# Workshop: Fitting a Nanobody to an ATP-Binding Protein

Target, an ATP-binding protein from Microbacteriaceae (possibly one domain of it): MSAARTEFDVPATVESLDVVQDRFAVWWDALGIDDVRLRFGLETALAEIAANIVEHTRRTDREAGRGYTVVLDATADELVAVLTDNGRPADVDLRAVTMADVDEESGRGLALAIAALDRLEHRHEDGHNIWTLACSR

Starting binder, a nanobody: QVQLVQSGGGLVQAGGSLRLSCAASVRDVSLPYMGWYRQAPGKQRELVADINFSGWTNYADSGKGRFTISRDNAKNTVYLQMNRLKPEDTAVYYCHAIVVSGGFSHAWGQGTQVTVSS

This is the structural model for those sequences.
């Protein structure tokens, strides 16, 4: 697997959010991209989506130990993060979340992160929540 | 393009066991989830079990305690061990994967018939 794509699983726990950020940093540094605004946008969006997965899993999962998979992929034209779990359908309106959080520190960060992305999508298909975050490089 | 090639299946008497295998023909993709679905005549396709890259499993109630999913990441292969089979387990079983290379897509195996006679 090329250095441009990395894949890992983490438990859906608050403690594992640091793992996601650490793995992002390693992946980002290997790309050699000098764009602080792009990094901030993708990194913050990734952190917010991962946090939402943790919270949704905590509320809905009757079996301890569920996790999610993160794939970080740098193609020729895009930087992409795909997060996948096998939980119940996440019911999130990213526009509503952004507007509701505008007065909080985390809400301002997510709004800026969303503005830096070309795509922020969620689907629930065949028993999986799939989140796609993409931006042009 | 990822191809999922299934093996195993067939006819077995109630109480018997079968092992299904599914190998992904992959280069340069990620497979965060692999799993098994089944479809009996006149019914919708339903999840049997799935397993993520790290080996964390999820089972539908119908097979819990009797079925075991596993994967071999070096071979990009997923397995379903089915024990104490019941006539109600009769269905076409499909291998499934979530494939990530840039974006995501779904890959499905060709299907294999499992028939459990009483």
């Amino acid at each position: 697997m090329s250095a441009a794509r990395t894949e890992f699983d983490v438990p859906a726990t608050v403690e594992s959010l640091d793992v996601v950020q650490d793995r992002f940093a390693v992946w980002w540094d290997a790309l050699g991209i000098d764009d602080v605004r792009l990094r901030f946008g993708l990194e913050t969006a990734l952190a917010e989506i991962a946090a939402n997965i943790v919270e949704h899993t905590r509320r809905t999962d009757r079996e301890a130990g569920r996790g999610y998979t993160v794939v970080l992929d740098a193609t020729a034209d895009e930087l992409v993060a795909v997060l996948t779990d096998n939980g119940r359908p996440a019911d999130v309106d990213l526009r509503a979340v952004t507007m509701a959080d505008v007065d909080e520190e985390s809400g301002r960060g997510l709004a800026l992160a969303i503005a830096a992305l070309d795509r922020l999508e969620h689907r629930h298909e065949d028993g999986h929540n799939i989140w796609t975050l993409a931006c042009s490089r | 393009q990822v191809q999922l090639v299934q093996s195993g299946g067939g006819l077995v008497q109630a109480g018997g066991s079968l092992r299904l295998s599914c190998a992904a023909s992959v280069r340069d993709v990620s497979l965060p989830y692999m799993g098994w679905y089944r479809q009996a005549p006149g019914k919708q396709r339903e999840l049997v079990a799935d397993i993520n890259f790290s080996g964390w499993t999820n089972y539908a109630d119908s097979g819990k305690g009797r079925f075991t999913i596993s994967r071999d990441n070096a071979k990009n292969t997923v397995y379903l061990q089915m024990n104490r089979l019941k006539p109600e387990d009769t269905a076409v079983y499909y291998c499934h994967a979530i494939v990530v290379s840039g974006g995501f897509s779904h890959a499905w195996g060709q299907g294999t018939q499992v028939t459990v006679s009483s």

## The site and the starting contacts

Residues are numbered sequentially along each chain shown, not by an antibody scheme. The structures and binding effects here are all computed, and however plausible they look, none has been measured.

The target's site is mostly strands, with a few loop residues at its edge. Acidic side chains (E7, D9, D73, E125, D126) lie among greasy ones (V71, V80, V82, I130) and basic ones (R5, R66, R123, H128).

In the starting binder, CDR1 places D28 against the target's R5, S30 against E7 and V71, and Y33 against T84, D85, N86 and H128. CDR2 covers D9, N86 and the R66–G67 stretch. CDR3 runs across V71, V82 and I130 towards E125. Each round edits the incumbent, the best design so far.

## CDR1 beside T69, CDR3 across the sheet

Problem (round 1): In CDR1, the binder's V29 lightly touches the target's M1 and R5, while P32 packs on T69. What do V29I and P32F do together?

Solution: The pair is predicted to be strongly harmful, and the incumbent stays. The model finds no placement it can trust, so no new contacts can be read. Phenylalanine is much larger than proline and lacks its rigidity, which may disturb the loop, but the edits are not separated.

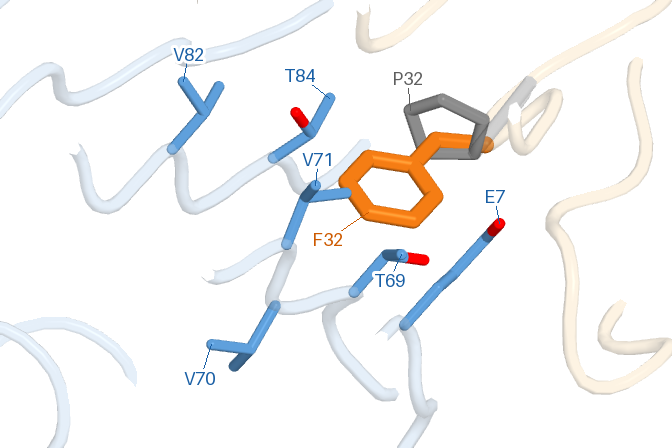
Close-up of P32F laid onto the earlier design's pose, near the target's T69, V71 and T84, with the old side chain gray, the new one orange and the target's residues blue. Each close-up shows one of several predicted models, with close polar atoms joined by dashes; the text goes by what most predictions agree on, which may be fewer bonds.

Problem (round 2): In CDR3, V100 packs on the target's V71 and V82, and its neighbour S101 grazes R5 and D73. How does the binder take V100I with S101I?

Solution: This is a far poorer predicted binder, so the incumbent is unchanged. Again no reliable pose emerges. Isoleucine is bulkier than either old residue and, at 101, swaps a polar side chain for a greasy one near charged residues. Either change could be to blame.

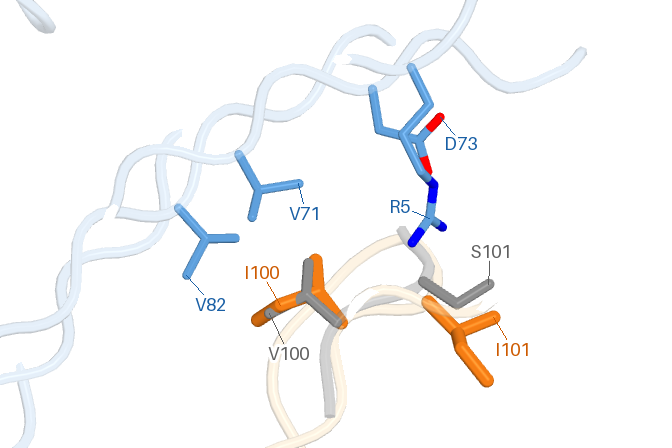
Close-up of V100I and S101I near the target's R5, V71, D73 and V82.

Problem (round 3): Further along CDR3, F104 packs on the target's R123 and I130, and H106 hydrogen-bonds to E125. What follows from F104Y plus H106V?

Solution: The pair is predicted to be very helpful, and both edits carry forward. Y104 keeps its packing on I130 and hydrogen-bonds to E125, while V106 only skims E125 and D126. The binder's H96 now packs on and hydrogen-bonds to D126, though D50 loses its packing on N86. Tyrosine's mix of aromatic ring and hydroxyl plausibly suits a greasy residue beside an acid, but the gain belongs to the pair.

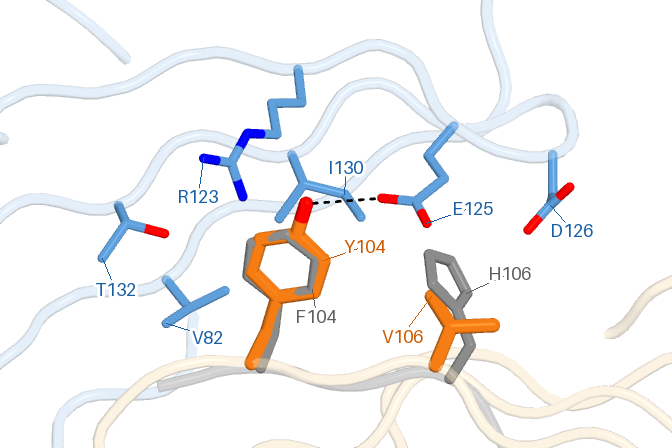
Close-up of F104Y and H106V near the target's R123, E125, D126 and I130.

## CDR1 and CDR2 over E7, D9 and T69

Problem (round 4): S30 in CDR1 hydrogen-bonds to the target's E7 and packs on V71. Can a larger polar ring serve there, as in S30H?

Solution: S30H is predicted to be strongly harmful, and the incumbent holds. The complex has no dependable modelled pose. Histidine is much bulkier than serine, so crowding is a likely reason.

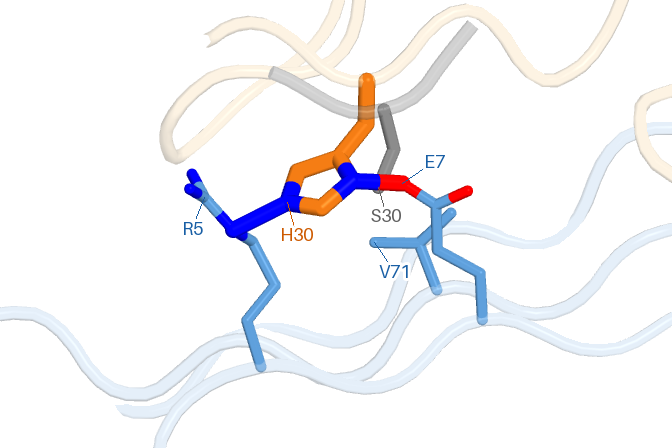
Close-up of S30H near the target's R5, E7 and V71.

Problem (round 5): P32 still packs on the target's T69. What does P32V do on its own?

Solution: The edited design is a far poorer predicted binder, and P32 remains. The model cannot place it with confidence. Valine is compact and greasy too, so size alone is a weak explanation; losing proline's rigidity may matter more.

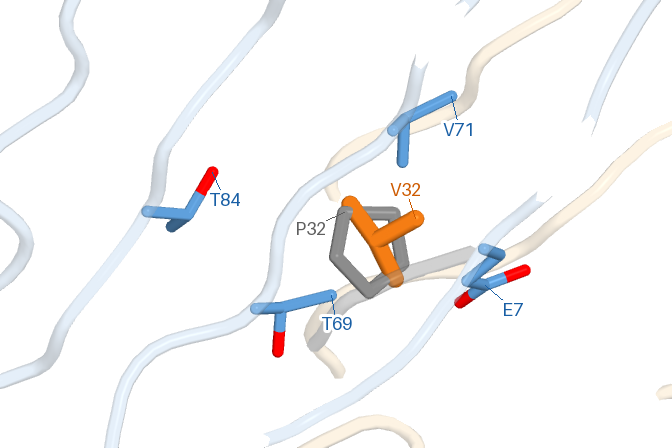
Close-up of P32V laid onto the earlier design's pose, near the target's T69, V71 and T84.

Problem (round 6): N52 in CDR2 makes slight contact with the target's D9 and T69. In CDR3, Y104 hydrogen-bonds to E125 and packs on I130. What comes of N52Y combined with Y104V?

Solution: Strong harm is predicted, and neither edit is kept. No trustworthy pose is available. Valine cannot supply the tyrosine's side-chain hydrogen bond, while N52Y adds bulk near D9; the round cannot say which counts more.

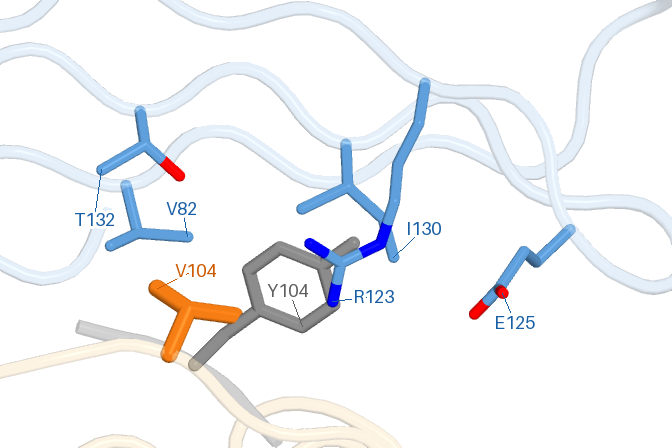
Close-up of Y104V near the target's R123, E125 and I130.

Problem (round 7): F53 in CDR2 packs on the target's E7. How does F53L, which trades an aromatic ring for a smaller greasy side chain, compare?

Solution: F53L is predicted to be helpful, and L53 joins the incumbent. It packs on both E7 and T69, and its backbone hydrogen-bonds to D9. Nearby, the binder's N52 now packs on D9, while D50 gives up a hydrogen bond to H128. Leucine's smaller, more flexible side chain probably settles better here.

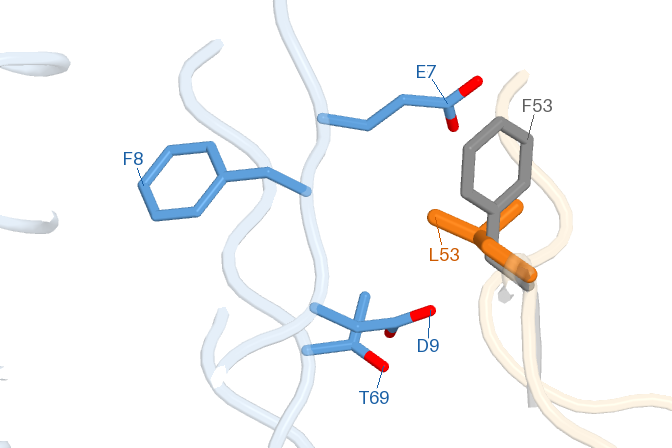
Close-up of F53L near the target's E7, D9 and T69.

## CDR2 and CDR3 near N86, E125 and D126

Problem (round 8): D50 in CDR2 hydrogen-bonds to the target's N86, and H96 in CDR3 packs on and hydrogen-bonds to D126. What happens with D50Y and H96A?

Solution: The result is a far poorer predicted binder, and the incumbent stays. The nanobody shifts to a different pose, where Y50 hydrogen-bonds to the target's Q21 and packs on F40 and E43, while A96 only brushes F40. Alanine cannot form the side-chain hydrogen bond of H96, and tyrosine lacks aspartate's charge. Their separate effects are unknown.

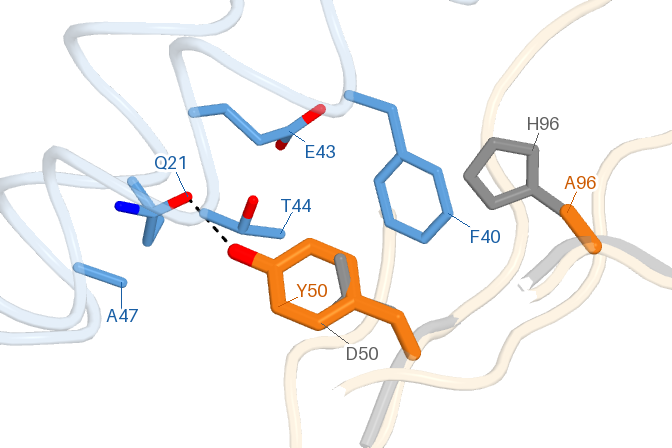
Close-up of D50Y and H96A, with the old binder laid onto the new pose, near the target's Q21, F40 and E43.

Problem (round 9): S30 contacts the target's E7 and V71, with R5 close by. Does a long, positive side chain work, as in S30R?

Solution: S30R is predicted to be strongly harmful, so serine stays. The modelled pose is too uncertain to show new contacts. Attraction to E7 might seem promising, but arginine is bulky and shares its charge with R5, which may outweigh it.

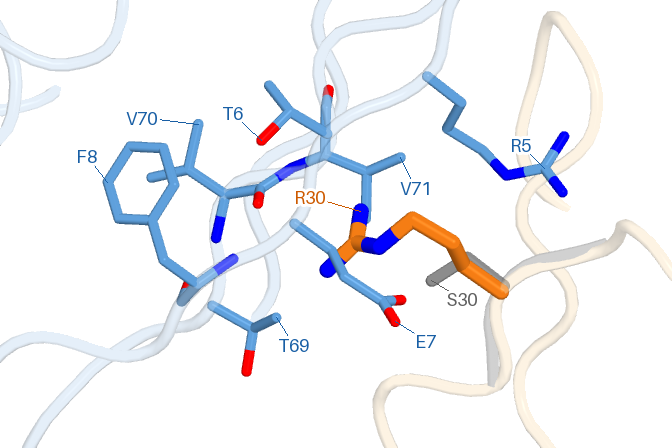
Close-up of S30R laid onto the earlier design's pose, near the target's R5, E7 and V71.

Problem (round 10): L53 packs on the target's E7 and T69, with a backbone hydrogen bond to D9. What does L53Y change?

Solution: L53Y makes a poorer predicted binder and is not kept. Y53 still packs on E7, but the T69 packing and the D9 hydrogen bond disappear. The larger ring probably fits this spot less well than leucine.

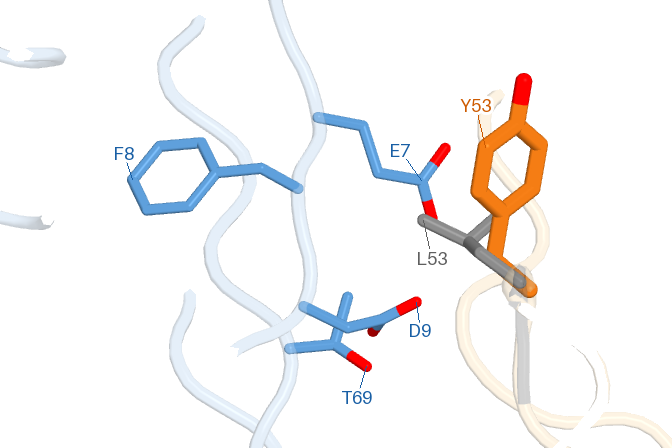
Close-up of L53Y near the target's E7, D9 and T69.

Problem (round 11): V106 in CDR3 packs on the target's E125, with D126 alongside. What does a positive charge do here, in V106R?

Solution: The edit is predicted to be harmful, and V106 remains. R106 does form salt bridges with E125 and D126, and D50 gains a hydrogen bond to H128. However, the binder's H96 loses both its packing on and its hydrogen bond to D126. That loss may offset the attraction, though the contacts do not settle the matter.

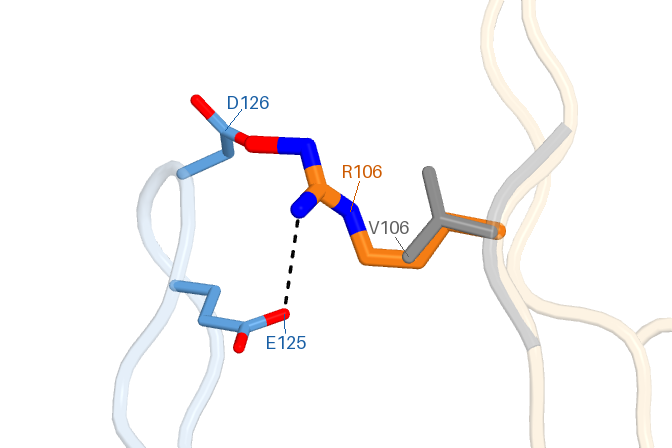
Close-up of V106R near the target's E125 and D126.

## From N86 and H128 to the D73 edge

Problem (round 12): Y33 in CDR1 packs on the target's T84, D85, N86 and H128. Can arginine take over, in Y33R?

Solution: Y33R is a far poorer predicted binder, and the incumbent keeps its tyrosine. No firm pose is found, even with the acidic D85 nearby. Arginine has no aromatic ring, which may be what this surface misses.

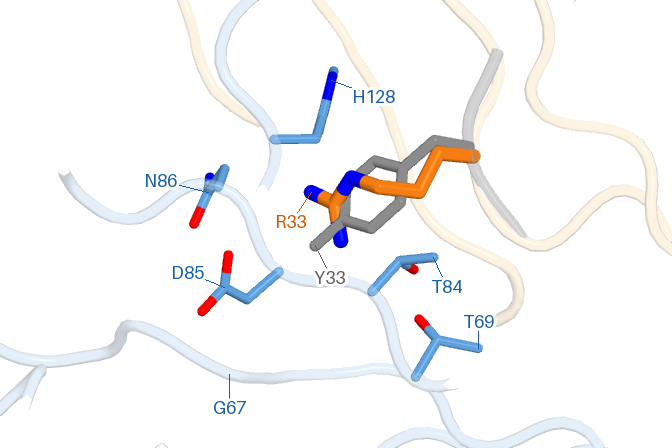
Close-up of Y33R near the target's T84, D85, N86 and H128.

Problem (round 13): G102 in CDR3 meets the target's D73 through a backbone hydrogen bond and has no side chain to offer. What does G102L do?

Solution: A better predicted binder results, and L102 is carried forward. The leucine packs on D73, T75 and V80, in place of the backbone hydrogen bond. D50 also regains a hydrogen bond to H128. Greasy contact with V80 is a likely source of the gain.

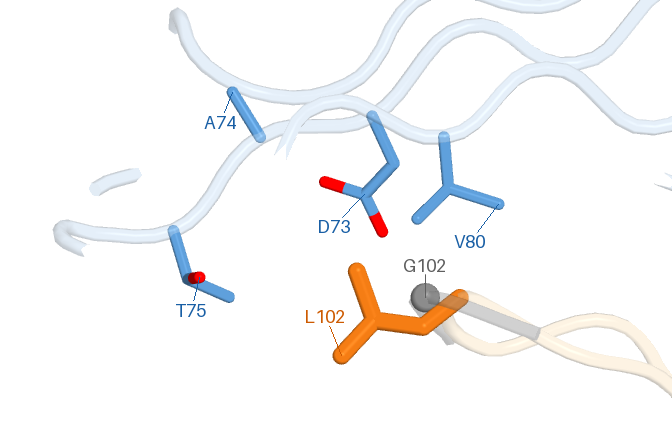
Close-up of G102L near the target's D73, T75 and V80.

Problem (round 14): Y33 packs on the target's T84, D85, N86 and H128; L53 packs on E7 and T69 and bonds to D9 through its backbone. What happens with Y33Q and L53W?

Solution: Together they are predicted to be strongly harmful, and both are dropped. The model offers no pose worth reading. Glutamine removes an aromatic ring and tryptophan adds a large one, so either could contribute.

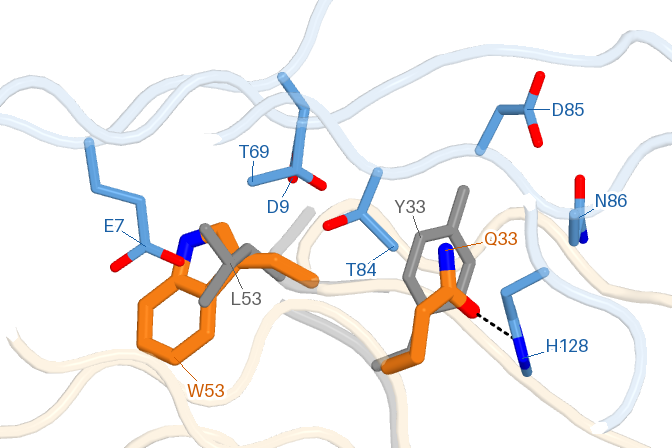
Close-up of Y33Q and L53W near the target's E7, T69, D85 and H128.

Problem (round 15): V29 skims the target's R5, and I98 in CDR3 packs on T84 and H128. What do V29Q and I98D do?

Solution: The double edit gives a far poorer predicted binder, and the incumbent is untouched. Its pose cannot be trusted. Aspartate replaces a greasy side chain with a charged one, a probable cost to packing, but V29Q is not ruled out.

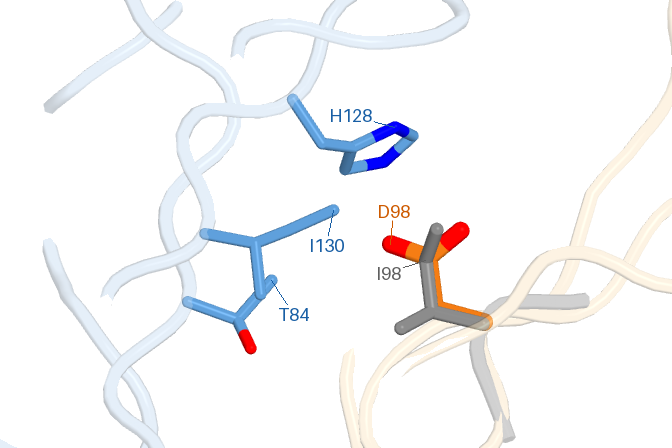
Close-up of I98D laid onto the earlier design's pose, near the target's T84, H128 and I130.

Problem (round 16): G103 in CDR3 lightly touches the target's V82, and V106 packs on E125. How do G103A and V106I fare?

Solution: The pair is predicted to be harmless, with no clear gain, so the incumbent stays. A103 has no steady contact with the target, and I106 rests lightly on E125 and D126. Both edits are modest in size and add no charge, which fits the small effect.

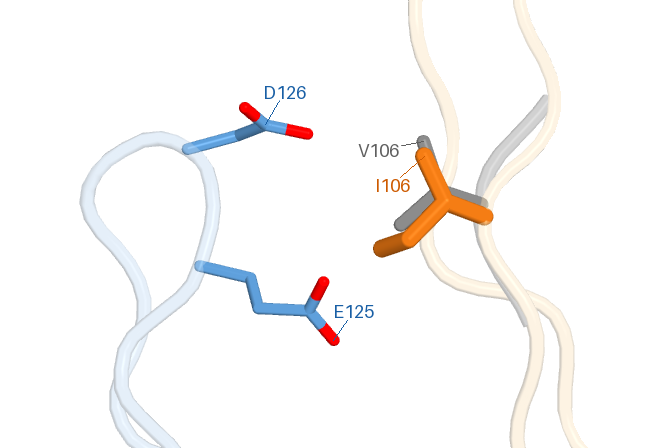
Close-up of V106I near the target's E125 and D126.

Problem (round 17): Y33 packs on the target's T84, D85, N86 and H128, while D50 hydrogen-bonds to N86 and H128 and packs on N86. What follows from Y33Q with D50R?

Solution: Strong harm is predicted, and neither edit is kept. Q33 packs only on H128. R50 hydrogen-bonds to the backbone of N86 and G127 and packs on N86 and H128, but sits near R66, a like charge. P32 gains packing on T84, and Y104 on E125. The lost aromatic packing and the charge clash are both plausible causes.

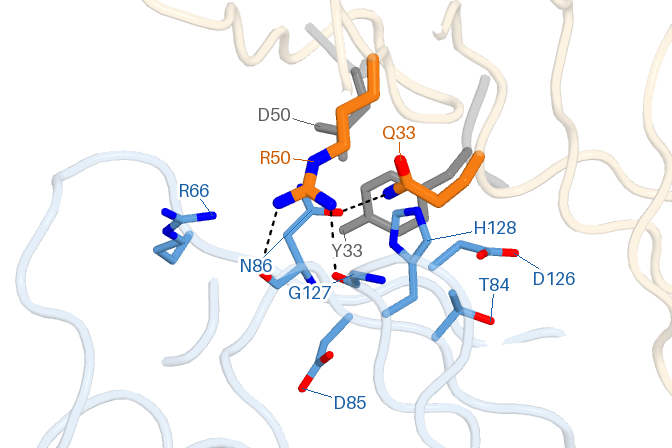
Close-up of Y33Q and D50R near the target's R66, D85, N86, G127 and H128.

The incumbent is now the overall best: the starting binder plus F53L, G102L, F104Y and H106V. It is a far better predicted binder than the start.

Final binder: QVQLVQSGGGLVQAGGSLRLSCAASVRDVSLPYMGWYRQAPGKQRELVADINLSGWTNYADSGKGRFTISRDNAKNTVYLQMNRLKPEDTAVYYCHAIVVSLGYSVAWGQGTQVTVSS

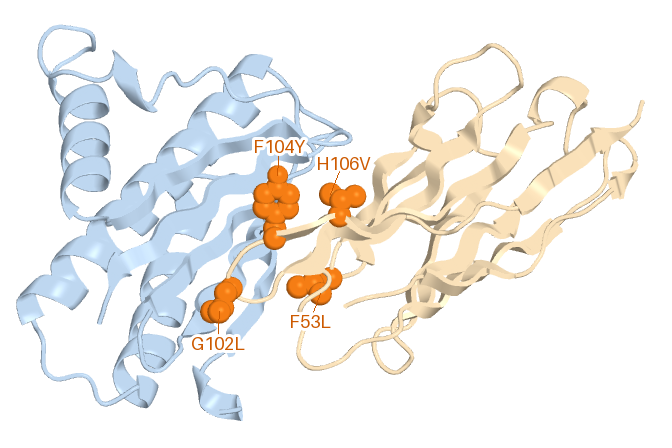
The whole final complex, with the target pale blue, the binder pale orange and the side chains that differ from the start shown as orange spheres.

## What this target wants from a binder

The predictions favor a small polar residue at 30, beside the target's E7 and V71; histidine and arginine each fail there alone. They favor proline at 32, on T69, and an aromatic tyrosine at 33, against T84 to N86 and H128. Arginine alone is harmful at 33, and glutamine appears only in harmful pairs.

At 53, leucine is favored over phenylalanine and tyrosine for reaching E7 and T69. Leucine at 102 adds greasy contact near V80. Tyrosine at 104 suits I130 and E125, and a small greasy residue at 106 does better than arginine, though the first gains at 104 and 106 came together.

Keeping D50, H96, I98, V100 and S101 is the cautious choice, since their replacements were tested only in pairs. In general, the predictions advise against bulk at 30 and against adding positive charge merely because an acid is nearby: at 30 and 106, arginine does not pay.